Target, immunity protein Imm1 from Streptomyces ipomoeae: MLARYFDPEADEPRERTVTDAAEVATLLVELTGMGAGSGRGAPALELEADNGSALSIGPTPHGDVLLWTDPLEDTFHSIGDRSREGTVVFDYFGSYTEVPMESVVPRELALGAARAFLTTGSPVTEELTFEPD

Starting minibinder: RRRFFLAFLVYRFVRFFERTFGLDLRFSAADYRRLERMSPRELFDYLFAFISPAQRRRYARMFRRYYRRFERANQ

Structure prediction before any mutation:
């Protein structure tokens, strides 16, 4: 499956082929390192399936934000702890992207969604809630 | 105002547009930031210049769905 991220030093998108959640985990560590000292935070990673559905993972110091486009072009975001206030920031393909803290989930759950997306084309798992944008 | 998820919505719409019409628009990060600052009408007028009126009419329902999402995101 194609994985895309934005390289902030080159000011351009990069693509790699990924096959499992371990490769996604490795990329997220690399992207978190790229975001150190950036005013936009860490770059997001986006997986895109052949049918045009996509799962994006925005890393933050508080955990990950998941963004999902389904095959019908409807868009969704993750919900973790609704009681959390404030916002988090990550770099979505060169754009400063601020989202509610309640959207943040633990890395383990984000990797579970990535694994589901890689194997089934859907990021939906029993441990995660997605809500419409 | 906070515009949660706007960058995501803009990027995904451009990807949908490219896939649907076989286009490679090659927008830079600066281009995407500019698109995010456009009104929904400005954004759609800009993108519609890349396709024919027949293509615009064929996908009118999907474009209206996206237009409504952009209006909500800009409130």
């Amino acid at each position: 499956m194609l994985a895309r991220y934005f390289d902030p030093e080159a000011d351009e998108p990069r693509e790699r082929t990924v096959t499992d959640a371990a490769e996604v985990a490795t990329l997220l560590v690399e992207l978190t390192g790229m975001g150190a000292g950036s005013g936009r935070g860490a770059p997001a990673l986006e997986l895109e399936a052949d049918n045009g559905s996509a799962l994006s993972i925005g890393p933050t110091p508080h955990g990950d934000v998941l963004l999902w486009t389904d095959p019908l072009e409807d868009t969704f975001h993750s919900i973790g702890d609704r009681s959390r206030e404030g916002t988090v920031v990550f770099d979505y393909f060169g754009s400063y992207t601020e989202v509610p803290m309640e959207s943040v989930v633990p890395r383990e759950l984000a990797l579970g969604a990535a694994r589901a997306f890689l194997t089934t084309g859907s990021p939906v798992t029993e441990e995660l809630t997605f809500e419409p944008d | 105002r906070r515009r949660f998820f706007l960058a995501f919505l803009v990027y995904r719409f451009v990807r949908f547009f490219e896939r649907t019409f076989g286009l490679d628009l090659r927008f830079s990060a600066a281009d995407y930031r500019r698109l995010e600052r456009m009104s929904p009408r400005e954004l759609f007028d800009y993108l519609f210049a890349f396709i024919s009126p027949a293509q615009r009419r064929r996908y009118a329902r999907m474009f209206r769905r996206y237009y409504r999402r952009f209006e909500r995101a800009n409130q």

All structures and outcomes described here were predicted by a model, and none was measured.

The F8Q/R33L mutant left predicted affinity about level with the starting design, which remained the baseline. Phe8, in the binder's first helix, had rested against target Leu67, Trp68, Thr75 and Tyr92. Gln8 gave up Trp68 but hydrogen-bonded to the target's Phe76 backbone. In the second helix, Leu33 traded a hydrogen bond to target Gly94 for contact with Ser95. Gains and losses may have cancelled.

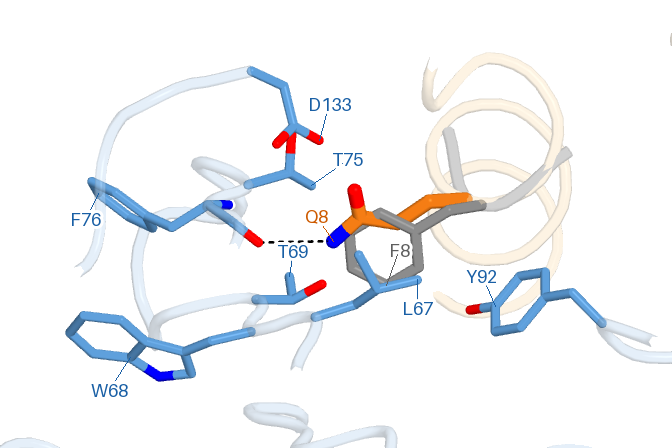
F8Q, with the old side chain in gray, the new one in orange, and target residues including Leu67, Trp68, Phe76 and Tyr92 in blue. Dashes in these pictures mark polar contacts in a single prediction; the text follows the consensus of the predictions, so the two can differ.

With F4M/F8M, predicted affinity fell. Phe4, in the binder's N-terminal loop, had covered target Thr87, Glu98, Val99 and Pro100, whereas Met4 reached only Pro100. Met8 lost target Trp68. Flexible chains probably covered these surfaces less well than flat rings, though the cost could not be divided between the mutations.

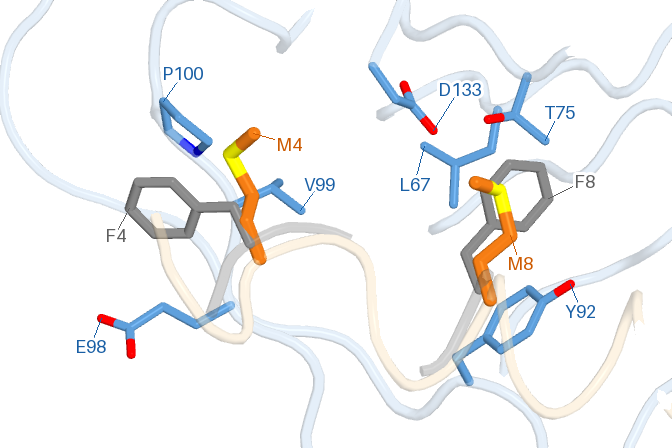
F4M/F8M with target Leu67, Thr75, Tyr92, Glu98, Val99 and Pro100.

F5R/A29N was inferior by the score. The binder's loop residue Phe5 had touched target Leu67, His77, Val99, Pro100 and Asp133. Arg5 formed a hydrogen bond to His77 and a salt bridge to Asp133 but left the three nonpolar residues. Asn29 kept alanine's contact with target Phe6 and added Gly94 and a hydrogen bond to Asp11. The polar gains apparently did not repay the lost hydrophobic contact.

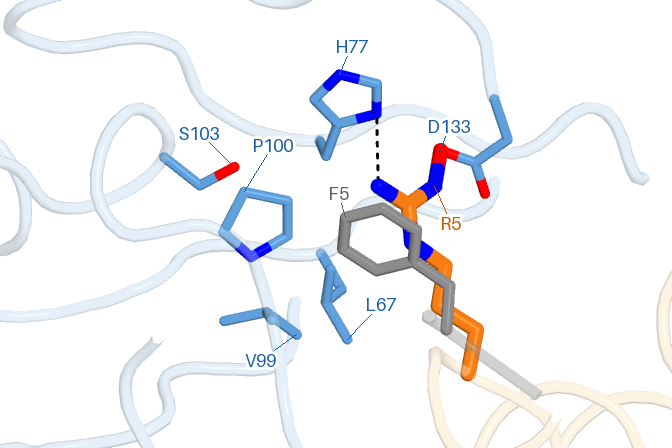
F5R with target Leu67, His77, Val99, Pro100 and Asp133.

Predicted affinity fell sharply for F5Y/R12M. Tyr5 retained phenylalanine's partners and added a hydrogen bond to target Ser103. In the first helix, Arg12 had formed salt bridges with target Glu46 and Glu48 and hydrogen bonds to Thr69 and the Gly52 backbone. Neutral Met12 merely lay against Ala54 and Thr69, making it the likelier cause.

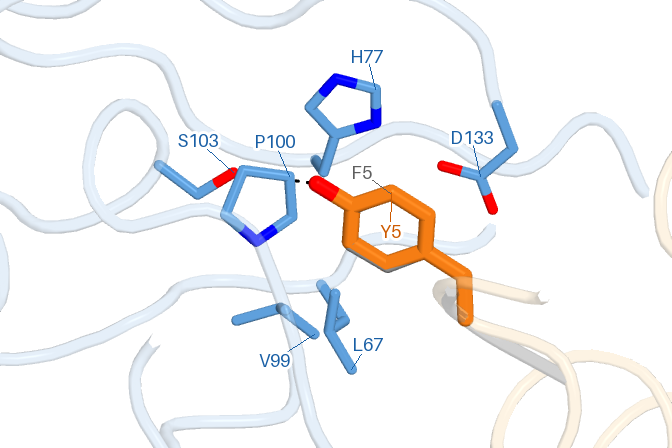
F5Y with target Leu67, His77, Val99, Ser103 and Asp133.

The R12H/R65F mutant was far inferior by the score. His12 hydrogen-bonded to target Glu46 and Tyr92, but, being shorter and mostly uncharged, replaced neither salt bridge. In the binder's fourth helix, Arg65 had engaged target Asp74 and the Leu72 backbone, while Phe65 found no lasting partner. Both mutations removed a positive charge facing acidic residues, and either could have hurt.

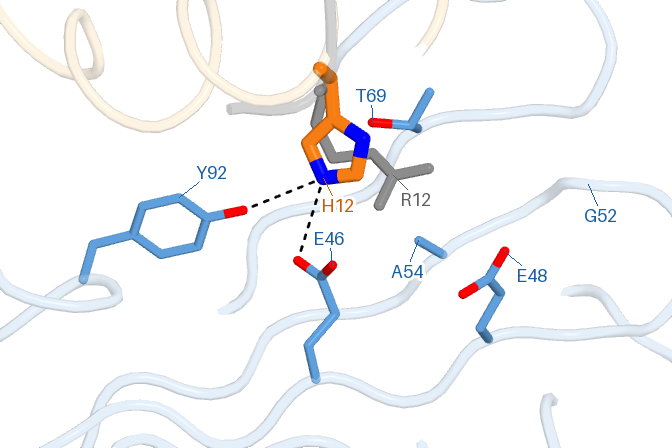
R12H with target Glu46, Glu48, Gly52, Thr69 and Tyr92.

F8Y left predicted affinity essentially unchanged, and the baseline kept Phe8. Tyrosine still lay against target Leu67, Thr75 and Tyr92, and exchanged nonpolar contact with Trp68 for hydrogen bonds to the Trp68 backbone and Thr69. Those bonds may only have repaid the cost of taking a hydroxyl out of water.

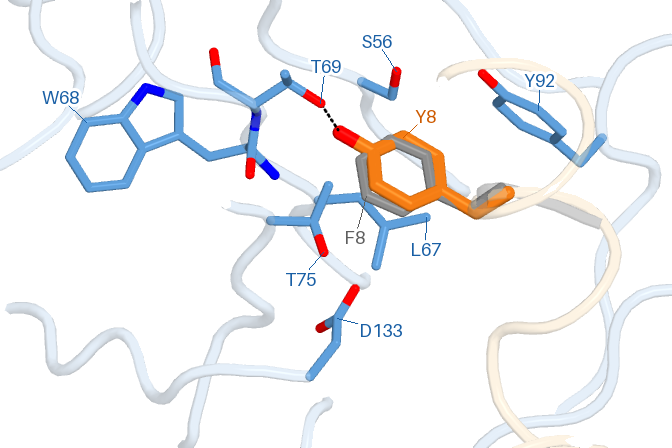
F8Y with target Leu67, Trp68, Thr69, Thr75 and Tyr92.

F4I lowered predicted affinity. Where the binder's phenylalanine had spanned target Thr87, Glu98, Val99 and Pro100, isoleucine only grazed Glu98. Hydrophobicity alone seemed insufficient without the reach to cover this patch.

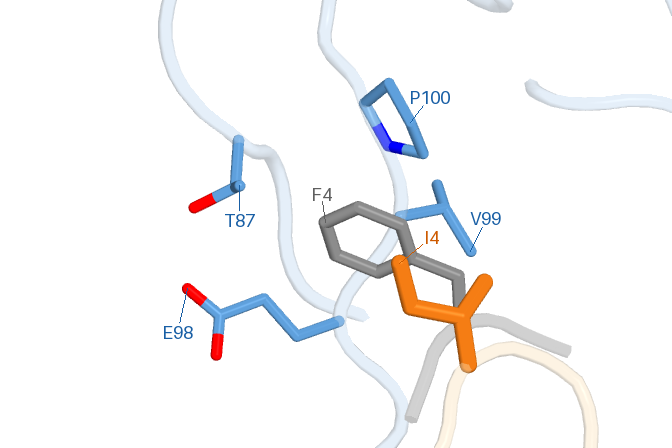
F4I with target Thr87, Glu98, Val99 and Pro100.

A7G/R65N was inferior to the baseline by the score. Binder Ala7 had only brushed target Tyr92, Ser95 and Thr97, so glycine gave up little contact, though it may have loosened the first helix. Asn65 lost arginine's salt bridge to target Asp74 and its hydrogen bond to the Leu72 backbone. Either change could explain the decline.

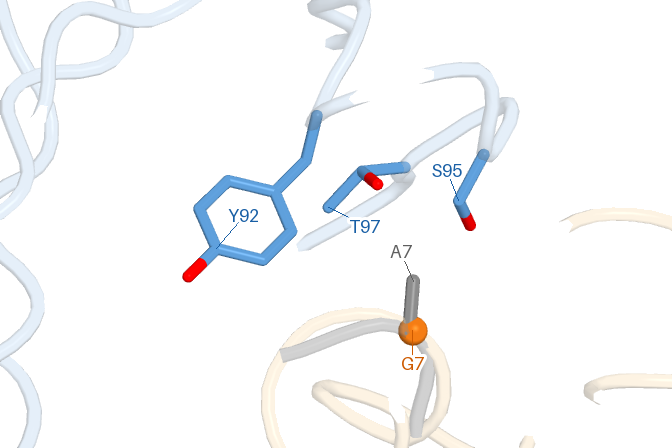
A7G with target Tyr92, Ser95 and Thr97.

Y11M/F16P brought a large fall in predicted affinity. Binder Tyr11 had rested against target Glu46, Tyr92 and Phe93, whereas Met11 touched Leu67 and Tyr92. Pro16 lost phenylalanine's contact with target Glu73. The binder also shifted on the target, rearranging its N-terminal contacts. Proline cannot donate a backbone hydrogen bond and may have distorted the first helix, but its effect was not isolated.

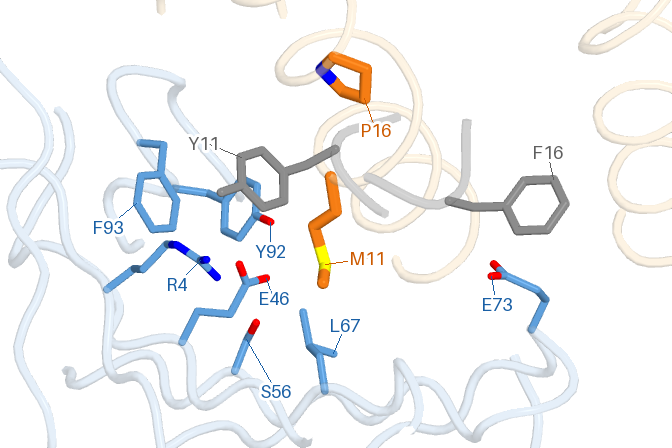
Y11M/F16P with target Glu46, Leu67, Glu73, Tyr92 and Phe93.

For R12N, predicted affinity fell steeply. Asparagine kept a hydrogen bond to target Thr69 but lost both glutamate salt bridges and the bond to the Gly52 backbone. This single mutation, consistent with the methionine and histidine mutants, suggested that binder position 12 needed arginine's length and positive charge.

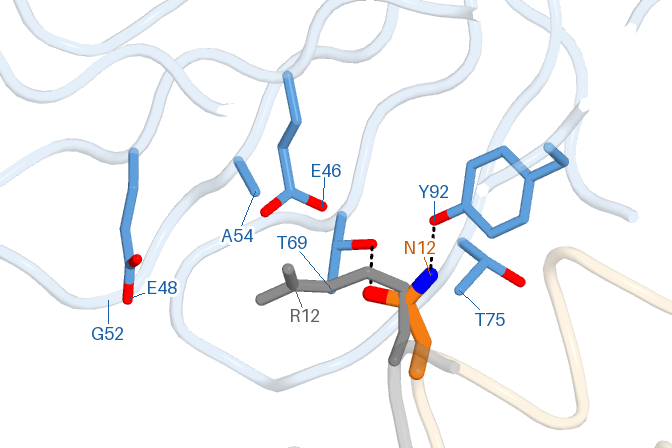
R12N with target Glu46, Glu48, Gly52 and Thr69.

By the score, F4L was inferior. Leucine retained target Glu98, Val99 and Pro100 but missed Thr87. Elsewhere, binder Phe5 gained a backbone hydrogen bond to target Glu98 while losing Asp133, and binder Phe8 lost target Trp68. The smaller side chain apparently seated the loop differently, at a net cost.

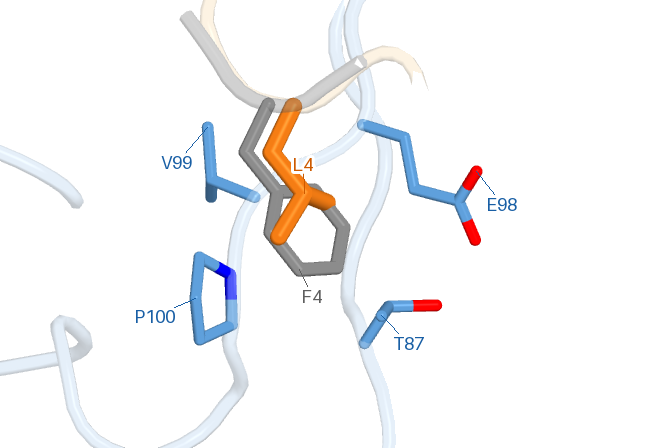
F4L with target Thr87, Glu98, Val99 and Pro100.

With R1M/F4P, predicted affinity rose, and this mutant became the baseline. Binder Arg1 had made no persistent contact, but Met1 settled against target Glu98, Val99 and Pro100, taking over much of Phe4's patch. Pro4 touched only Val99. Proline may have stiffened the loop and left room for methionine, although neither mutation was tested alone.

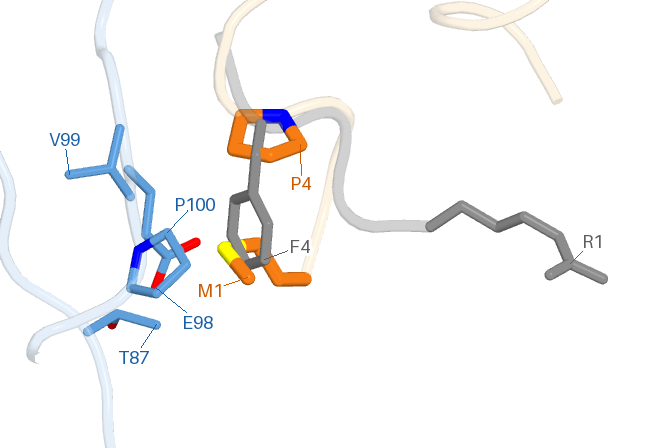
R1M/F4P with target Thr87, Glu98, Val99 and Pro100.

M1R/F8H lowered predicted affinity relative to the new baseline. His8 kept phenylalanine's partners and added hydrogen bonds to target Thr69 and Asp133. The restored Arg1 again found no partner, and binder Pro4 lost target Val99. Uncovering that patch was a plausible cause, though burying a polar histidine could also have contributed.

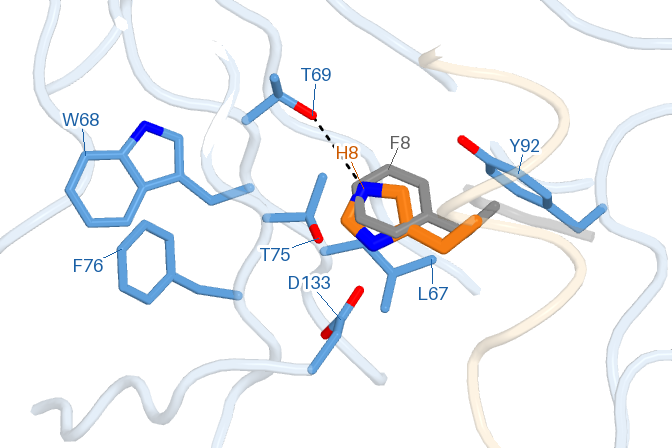
F8H with target Leu67, Trp68, Thr69, Tyr92 and Asp133.

The R19A mutant was inferior by the score. Arg19, late in the binder's first helix, had hydrogen-bonded to the target's Asn51 backbone and lain against Gly52. Alanine reached neither. Binder Arg12 also lost its bond to the Gly52 backbone, suggesting that Arg19 helped hold the helix against this edge of the site.

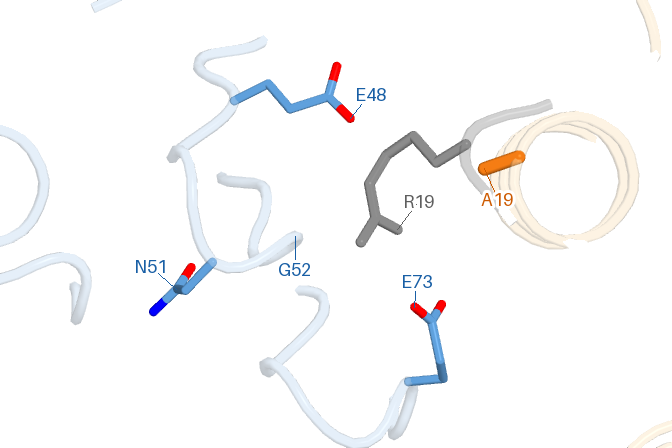
R19A with target Glu48, Asn51, Gly52 and Glu73.

Predicted affinity fell with F8L. Leucine kept target Thr75 and Tyr92 but lost Leu67 and Trp68, and binder Phe5 came away from target Leu67, His77 and Val99. Unlike the tolerated glutamine and tyrosine, leucine offered no hydrogen bond in return, and it seemed to unsettle the neighboring ring.

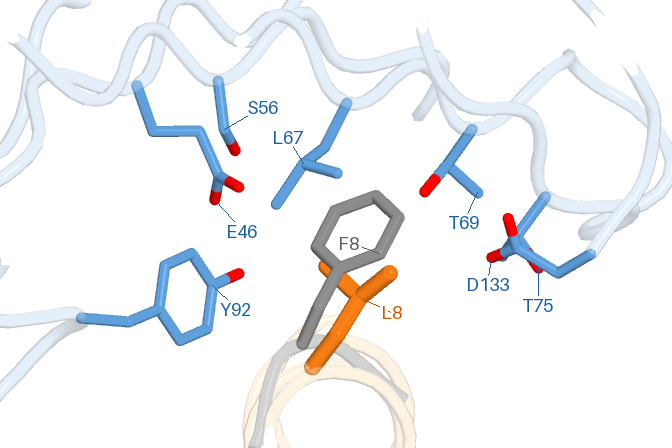
F8L with target Leu67, Thr69, Thr75 and Tyr92.

R19Q also reduced predicted affinity. Glutamine hydrogen-bonded to target Glu48 instead of reaching Asn51 and Gly52, and binder Arg12 lost its contacts with target Thr69. Together with the alanine mutant, this suggested that a long, positive side chain suited this acidic region.

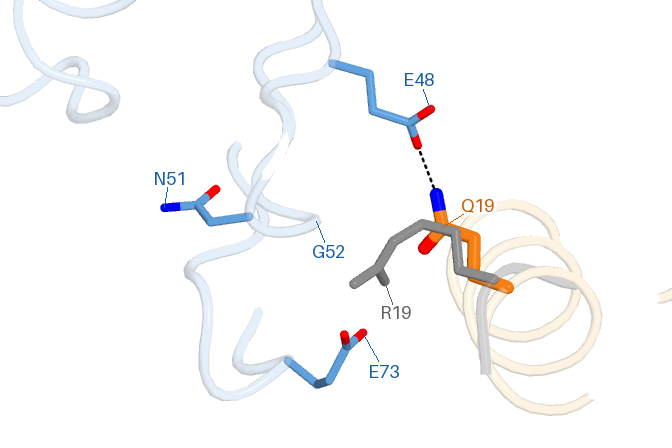
R19Q with target Glu48, Asn51, Gly52 and Glu73.

Y32R was superior by the score and was carried forward as the baseline. In the binder's second helix, Tyr32 had only skimmed target Phe93, whereas Arg32 hydrogen-bonded to that residue's backbone. A flexible donor reaching a backbone carbonyl plausibly explained the gain, despite some lost packing by binder Arg12 and Arg33.

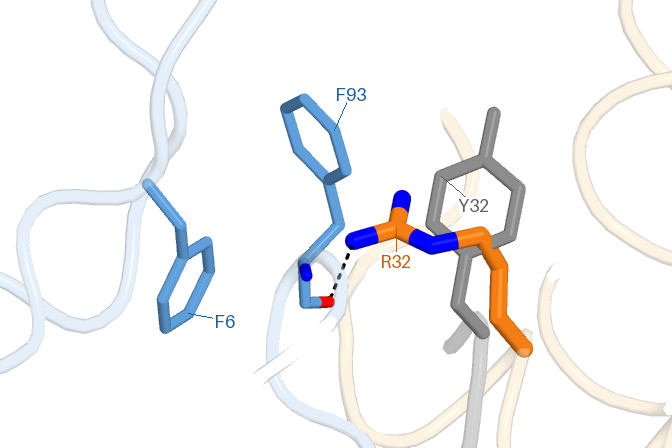
Y32R with target Phe6 and Phe93.

For L9F/F16L, predicted affinity fell far below the baseline. Binder Leu9 had lightly touched target Thr75, and Phe9 made no lasting contact. Leu16 still met target Glu73, as phenylalanine had, but binder Met62 lost its contact with Glu73 and Tyr66 lost its hydrogen bond there. These modest changes did not explain so large a fall.

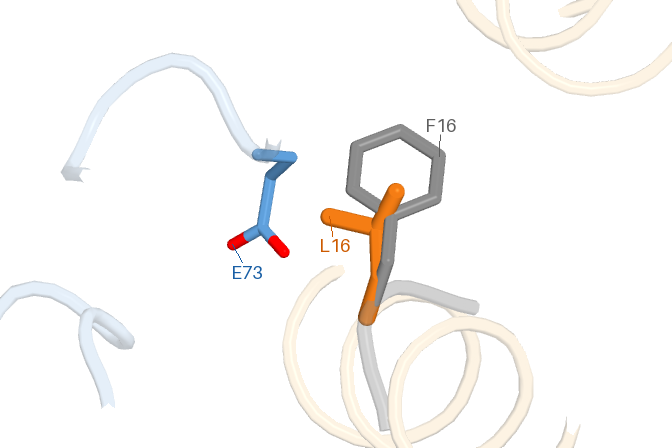
F16L with target Glu73.

The best design overall carried R1M/F4P/Y32R. Its predicted affinity was far above that of the starting design, and its interface was modelled with confidence.

Final sequence: MRRPFLAFLVYRFVRFFERTFGLDLRFSAADRRRLERMSPRELFDYLFAFISPAQRRRYARMFRRYYRRFERANQ

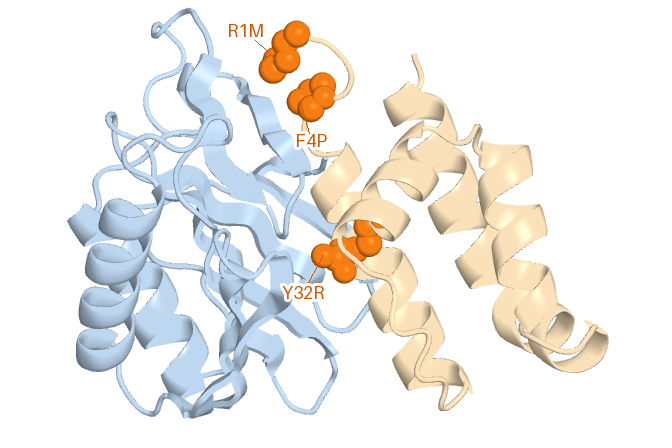
The whole final complex, with the target in pale blue, the binder in pale orange, and the side chains changed by R1M/F4P/Y32R as orange spheres.

Overall, the predictions favored a binder that combined hydrophobic cover with long, positive side chains. The target's patch around Val99 and Pro100 was best served by binder Met1 together with Pro4, and otherwise by Phe4. Binder Phe5 and Phe8 covered the surface around target Leu67, with tyrosine an equal alternative at position 8. Binder Tyr11 lay against target Tyr92 and Phe93, and Phe16 against Glu73, although neither was tested alone.

The clearest requirement was binder Arg12, bridging target Glu46 and Glu48. Arginine was also favored at binder positions 19 and 32, where it reached the target's backbone near Gly52 and at Phe93. Binder Arg65, opposite target Asp74, appeared worth keeping on the weaker evidence of double mutants. The predictions argued against shortening or neutralizing these arginines, against leucine or isoleucine in place of Phe4, and against leucine at position 8. Less certainly, they disfavored a charge at position 5 and proline or glycine within the first helix.